A minibinder against a Hyphomicrobiaceae Rieske domain protein

The binder covered a surface made mostly of loops on a Rieske domain-containing protein from Hyphomicrobiaceae, where hydrophobic side chains lay among histidines, glutamines and arginines. The starting design was a helical minibinder of 93 residues. All structures here were modeled, so every effect on binding is a prediction, not a measurement.

Target sequence: MGLDDNETAENWTVVATVPDVPINGLQEVHFGRHVILLVNFENEIRAFQGLCPHQLARLGEGMLVDDMIQCPRHLARFSLADGSCSGGWQLAPLRRYEVQIEDGNILLKDPLVALE

Starting binder: QLAFYPDPRLDILLARVLAALASSPDALSQRFYRYVQRLMKQNSRQATRLIRAYEDGKLSDREFRRLIRANNRQFYRDFYRALRRYRRLKRRQ

Computed backbone of the complex, before any changes:
Amino acid sequence: MGLDDNETAENWTVVATVPDVPINGLQEVHFGRHVILLVNFENEIRAFQGLCPHQLARLGEGMLVDDMIQCPRHLARFSLADGSCSGGWQLAPLRRYEVQIEDGNILLKDPLVALE
Amino acid sequence: QLAFYPDPRLDILLARVLAALASSPDALSQRFYRYVQRLMKQNSRQATRLIRAYEDGKLSDREFRRLIRANNRQFYRDFYRALRRYRRLKRRQ
Repeated sequence: MGLDDNETAENWTVVATVPDVPINGLQEVHFGRHVILLVNFENEIRAFQGLCPHQLARLGEGMLVDDMIQCPRHLARFSLADGSCSGGWQLAPLRRYEVQIEDGNILLKDPLVALE
Repeated sequence: QLAFYPDPRLDILLARVLAALASSPDALSQRFYRYVQRLMKQNSRQATRLIRAYEDGKLSDREFRRLIRANNRQFYRDFYRALRRYRRLKRRQ
């Protein structure tokens, strides 16, 4: 019986299914204390920090405008490429997270590690 | 968790004020617009620090709620003070 059962092992947890996130759609999911935004852009699922730093607006209530997430409250926009803010607001980038797709399920790494 | 948002009516007022100021060419309106933008930037920088601290487990749920509410109260307090001053100065023109 092993003494280190998952000290360095990666765990992946299903958080949604692909149909839960329609093309050009946004879906909020909760993963521990993280609020996560799933985005389906051109049939690619990506995962971002789901709380806008501007007054903690829920980005899942916003919309996708081209390749940008638009906050529903104050129209800040965040790039799908790197999470960076544009549109005249100097907000910190959204954290981004790795996604895996398996048998139509969307999985996040547990514990989450922000990309870059 | 998500009950940290300010009163929606205050969001509507802020949005209307910003839209009106963005189209107002006079120097007083432009100074006030830039000041409000600075207030928003300060508020959002603090919010980012708090969100990240919360996600990283450094804040309890109660501490996070308290600090976000305080940050937002300070923003609206400063905004209303500046708005009243701006309106007073505009009437003198």

Each variant was compared with the parent sequence, meaning the best design up to that point. Replacements always refer to the binder.

1. The first variant changed L to E at position 2 and F to Y at position 4, in the N-terminal loop. L2 had grazed target L51 and R58, and F4 had rested on target L56. Predicted affinity held level. E2 made no lasting contact and Y4 only brushed L56, suggesting that the original packing contributed little.

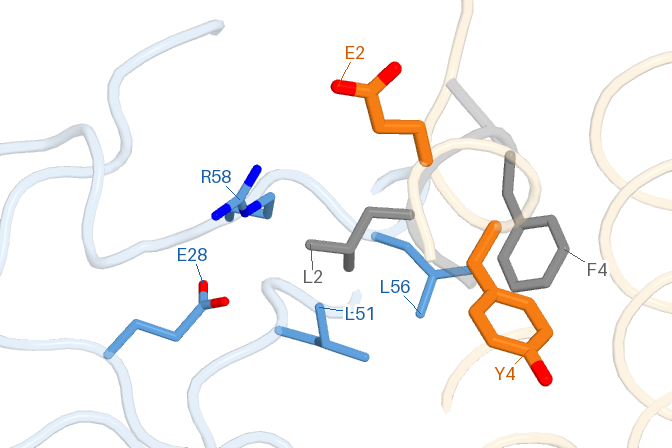
The position 2 L to E and position 4 F to Y replacements near target L51, L56 and R58, with old side chains gray, new ones orange and target residues blue. In every panel, a dashed line is a polar contact in that particular model; the text counts only contacts that most of the models share.

2. Y to F at position 54, in helix 2, altered a residue that lay against target R33 and hydrogen-bonded to it through the backbone. The ranking was essentially unchanged. F54 kept both interactions, so the hydroxyl appeared dispensable.

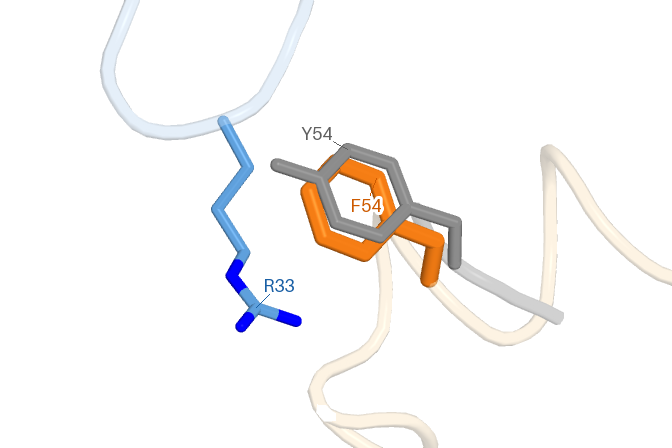
Y to F at position 54, beside target R33.

3. D11, in helix 1, formed a salt bridge with target R73 and touched H74. With D to E at position 11, predicted affinity stayed about the same. The longer acid kept these contacts and added a hydrogen bond to H74, without evident benefit.

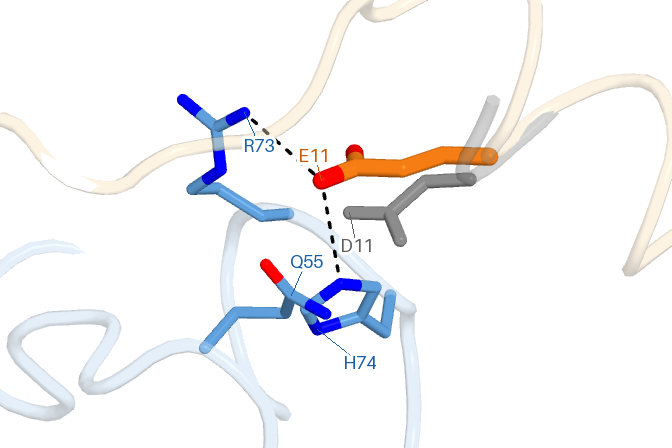
D to E at position 11 with target Q55, R73 and H74, the old binder overlaid on the new pose.

4. This variant combined L to Q at position 2, at the fringe of the interface, with P to Y at position 6, where proline met target Q55. It ranked alongside the parent sequence. Q2 skimmed target R58, and Y6 reached both Q55 and R73. The loop seemed to accept a larger residue without profiting from it.

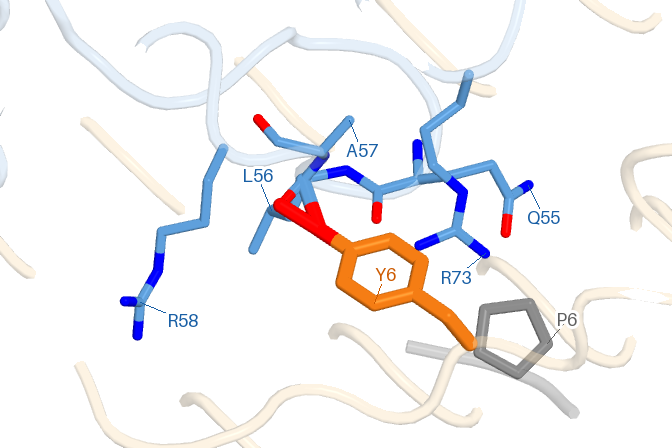
P to Y at position 6, near target Q55 and R73.

5. M to Q at position 40 put an amide where helix 2 leaned on target W89. Predicted affinity barely moved. Q40 touched both W89 and Q90 of the target, perhaps because glutamine has much the same reach as methionine.

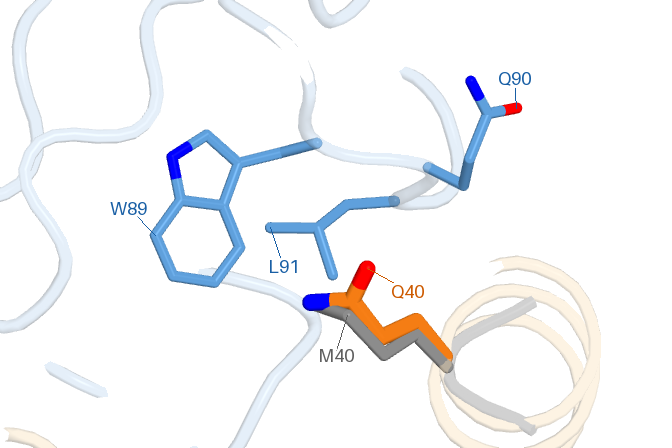
M to Q at position 40 with target W89 and Q90, the old binder overlaid on the new pose.

6. Helix 2 received S to A at position 44 and E to M at position 55. S44 had contacted target P53 and L91, while E55 had touched target H34 and formed a salt bridge with R95. Predicted affinity fell sharply, and the binder could not be placed reliably. Loss of the salt bridge was a plausible cause, although the paired replacements left this unproven.

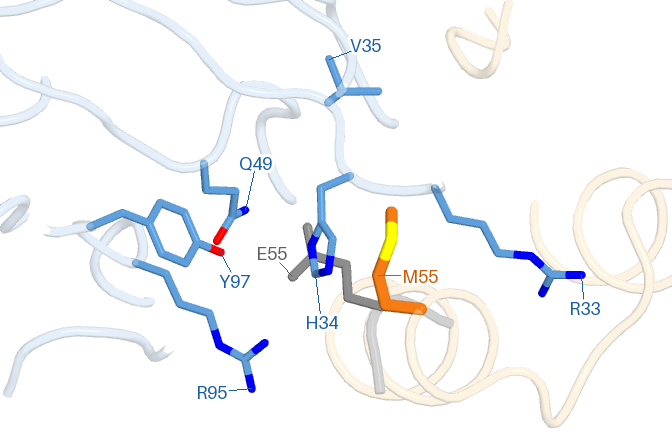
E to M at position 55, near target H34 and R95.

7. The replacements were N to H at position 43, S to A at 44, I to V at 68 and Y to K at 76. N43 had grazed target H54, S44 had met P53 and L91, I68 had rested on L56, and Y76 had hydrogen-bonded to Q55. The variant ranked level with the parent sequence. H43 reached target Q55, A44 kept P53, V68 kept L56, and K76 lost contact. Alanine was tolerated at 44 here, which pointed toward position 55 as the problem in variant 6.

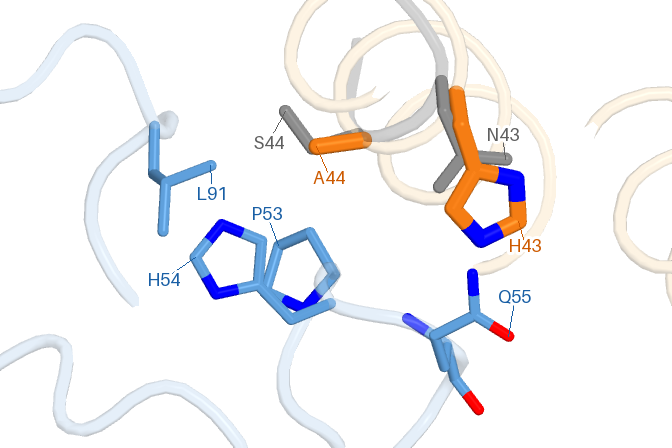
S to A at position 44 and N to H at 43, near target P53, H54, Q55 and L91.

8. Next came D to I at position 11, E to K at 55, D to L at 61 and F to Y at 75. D11 and E55 had paired with target R73 and R95, D61 had brushed R33, and F75 had lacked a stable contact. This variant ranked far lower, with no trustworthy bound arrangement. Both salt-bridging acids were gone, and K55 would have faced an arginine, so electrostatics offered a likely explanation.

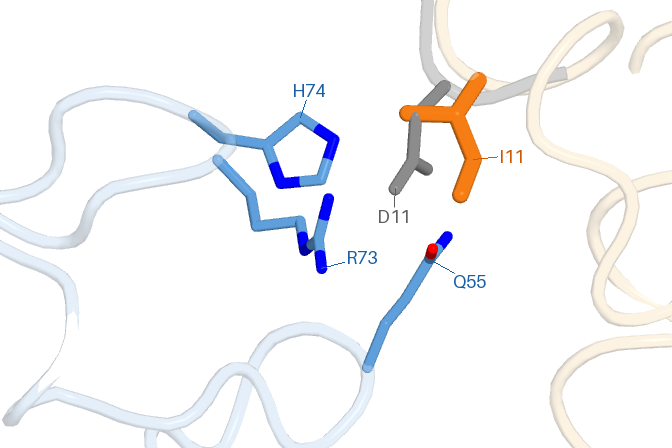
D to I at position 11 with target Q55, R73 and H74, the variant overlaid on the earlier pose.

9. F to R at position 4 and P to L at 6 accompanied K to I at 41 and N to D at 72. F4 had contacted target L56, P6 and N72 had met Q55, and K41 had skimmed Q90. No clear shift in predicted affinity followed. R4 and D72 disengaged, while L6 kept Q55 and I41 settled against Q90. The lost contacts were probably minor or offset.

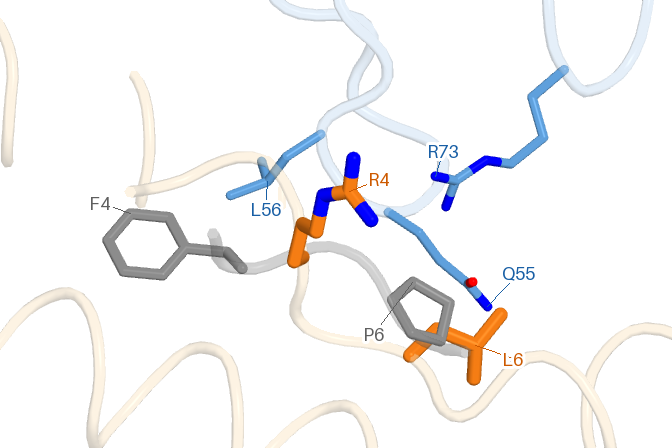
F to R at position 4 and P to L at 6, near target Q55, L56 and R73.

10. Y to F at position 5, which lay on target Q55 and A57, was paired with D to Q at position 11, the partner of target R73. The ranking held steady. F5 kept only Q55, while Q11 hydrogen-bonded to Q55 and H74 and lay against R73. The charge at 11 thus seemed optional, again implicating position 55 in variant 8.

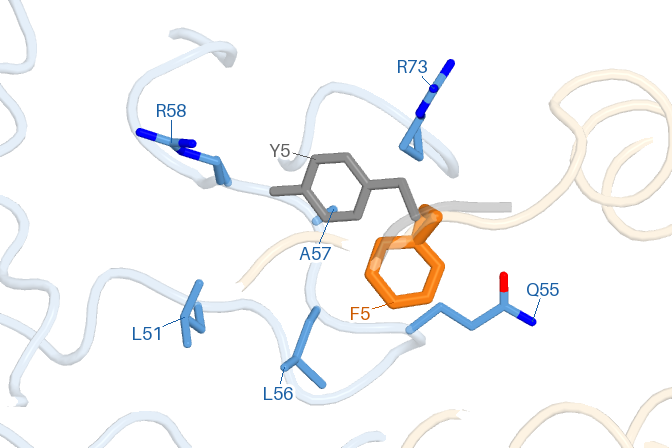
Y to F at position 5, near target Q55 and A57.

11. This variant carried Y to K at position 5, D to Y at 11, M to Q at 40 and N to S at 72. On the target, Y5 had touched Q55 and A57, D11 had engaged R73 and H74, M40 had met W89, and N72 had met Q55. Predicted affinity was comparable to that of the parent sequence. K5 only grazed target R73, Y11 lay on R73 and H74, Q40 shifted to Q90, and S72 hydrogen-bonded to Q55. These positions appeared permissive, and the starting design remained the parent sequence.

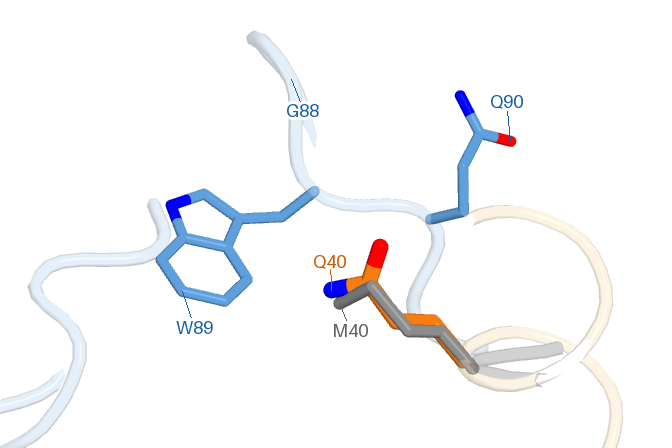
M to Q at position 40 with target G88, W89 and Q90, the old binder overlaid on the new pose.

12. I to L at position 51 moved the branch point of a helix 2 side chain that rested on target L56. Predicted affinity rose, and the variant became the parent sequence. The new leucine contacted Q49 and L51 of the target instead. With composition unchanged, a better fit of shape was the likely reason, perhaps helped by leucine's preference for helices.

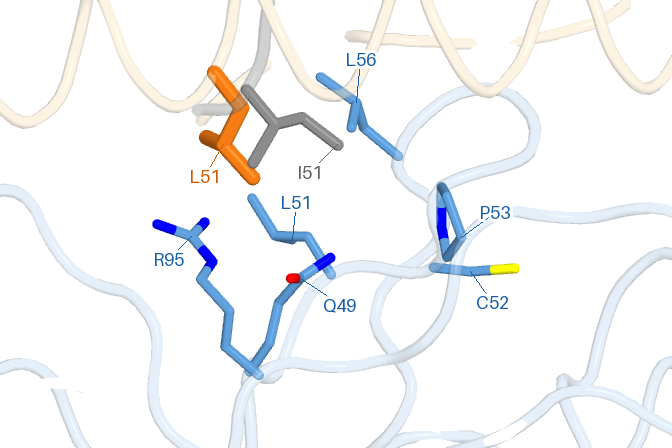
I to L at position 51, near target Q49, L51 and L56.

13. K to R at position 41, which had skimmed target Q90, came with F to I at position 64, where helix 3 met target L56. The variant ranked higher, and both replacements were carried forward. R41 lay along Q90 and hydrogen-bonded to it, while I64 had no persistent contact in this model. The guanidinium group may have suited the target amide, but neither replacement was tested alone.

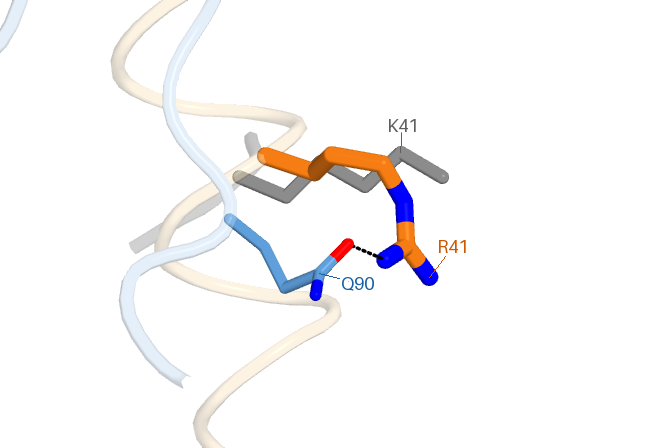
K to R at position 41, beside target Q90.

14. The replacements were N to S at position 43, Y to W at 54, E to Q at 63 and N to M at 72. In the parent sequence, N43 hydrogen-bonded to target H54, Y54 engaged R33, E63 had no regular partner, and N72 touched Q55. A rise in predicted affinity made this the new parent sequence. M72 spanned target H54 and Q55, W54 preserved the R33 interactions, and S43 and Q63 stayed clear of the target. Binder F4 gained a backbone-to-backbone hydrogen bond with target Q55, binder S44 bonded to the backbone of target P53, and binder L51 reached target L56. A better-seated interface may have been responsible, with credit unresolved among the replacements.

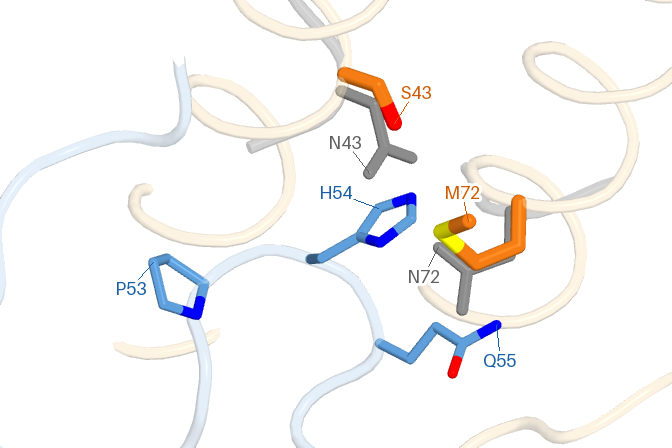
N to M at position 72 and N to S at 43, near target P53, H54 and Q55.

15. I to Q at position 68 placed a polar side chain where isoleucine had lain against target L56. Predicted affinity fell, so the parent sequence was retained. Q68 still touched L56 and hydrogen-bonded to the backbone of target H54, but binder I64 lost the contact it had by then made with L56. The new bond probably did not repay burying an amide beside leucine, consistent with the earlier tolerance of valine.

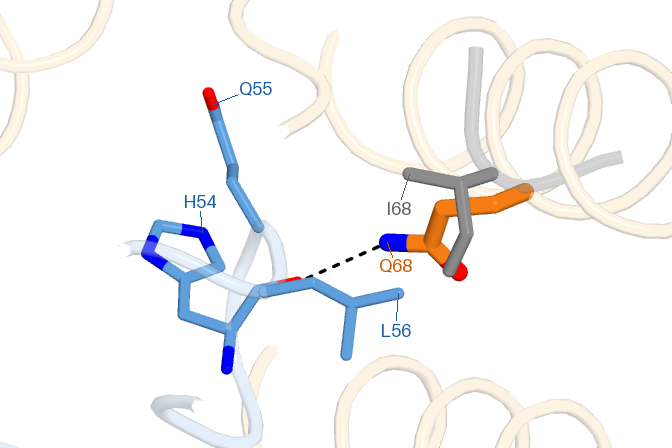
I to Q at position 68, near target H54, Q55 and L56.

16. A to M at position 15, Y to W at 33 and Q to H at 37 were combined with M to N at 72. On the target, A15 had grazed W89, Y33 had brushed G88, Q37 had met Q90, and M72 had covered H54 and Q55. The variant ranked far lower and was dropped. M15 reached target H74, L75 and W89, H37 hydrogen-bonded to the G88 backbone, and W33 remained marginal. N72 only skimmed target Q55, and binder F4 lost its backbone bond there. Losing M72 or crowding the W89 loop could have contributed, but the contacts did not settle the cause.

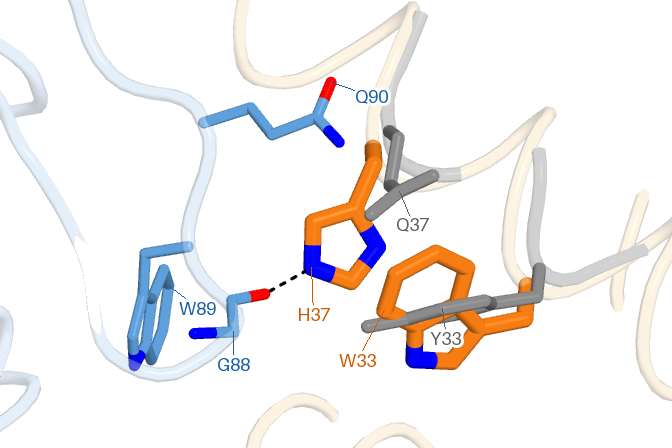
Q to H at position 37 and Y to W at 33, near target G88, W89 and Q90.

Variant 14 was the best design overall, with a confidently modeled interface and a predicted affinity far above that of the start. It carried R41, S43, L51, W54, Q63, I64 and M72 as replacements.

Final binder: QLAFYPDPRLDILLARVLAALASSPDALSQRFYRYVQRLMRQSSRQATRLLRAWEDGKLSDRQIRRLIRANMRQFYRDFYRALRRYRRLKRRQ

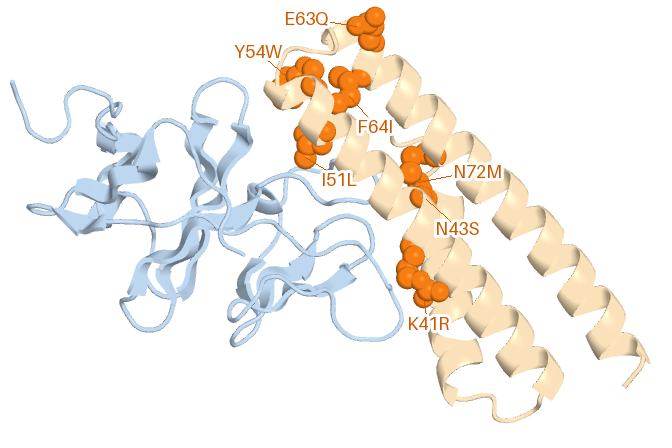
The final complex, with the target pale blue, the binder pale orange and side chains differing from the start as orange spheres.

The predictions favored a hydrophobic center around target L51 and L56, supplied by leucine at binder position 51 and aliphatic residues at 64 and 68. Only the leucine's benefit was isolated. They also favored an acid at binder 55 facing target R95, an aromatic at 54 against target R33 and, as parts of combined changes, arginine at 41 for target Q90 and methionine at 72 over target H54 and Q55. Binder L14, L18 and M40 covered target W89, while the N-terminal loop and position 11 accepted varied side chains. The models argued against a polar residue at 68 and, less directly, against removing the acid at 55 or adding bulk near target W89 while giving up M72. Extra contacts alone did not ensure higher predicted affinity.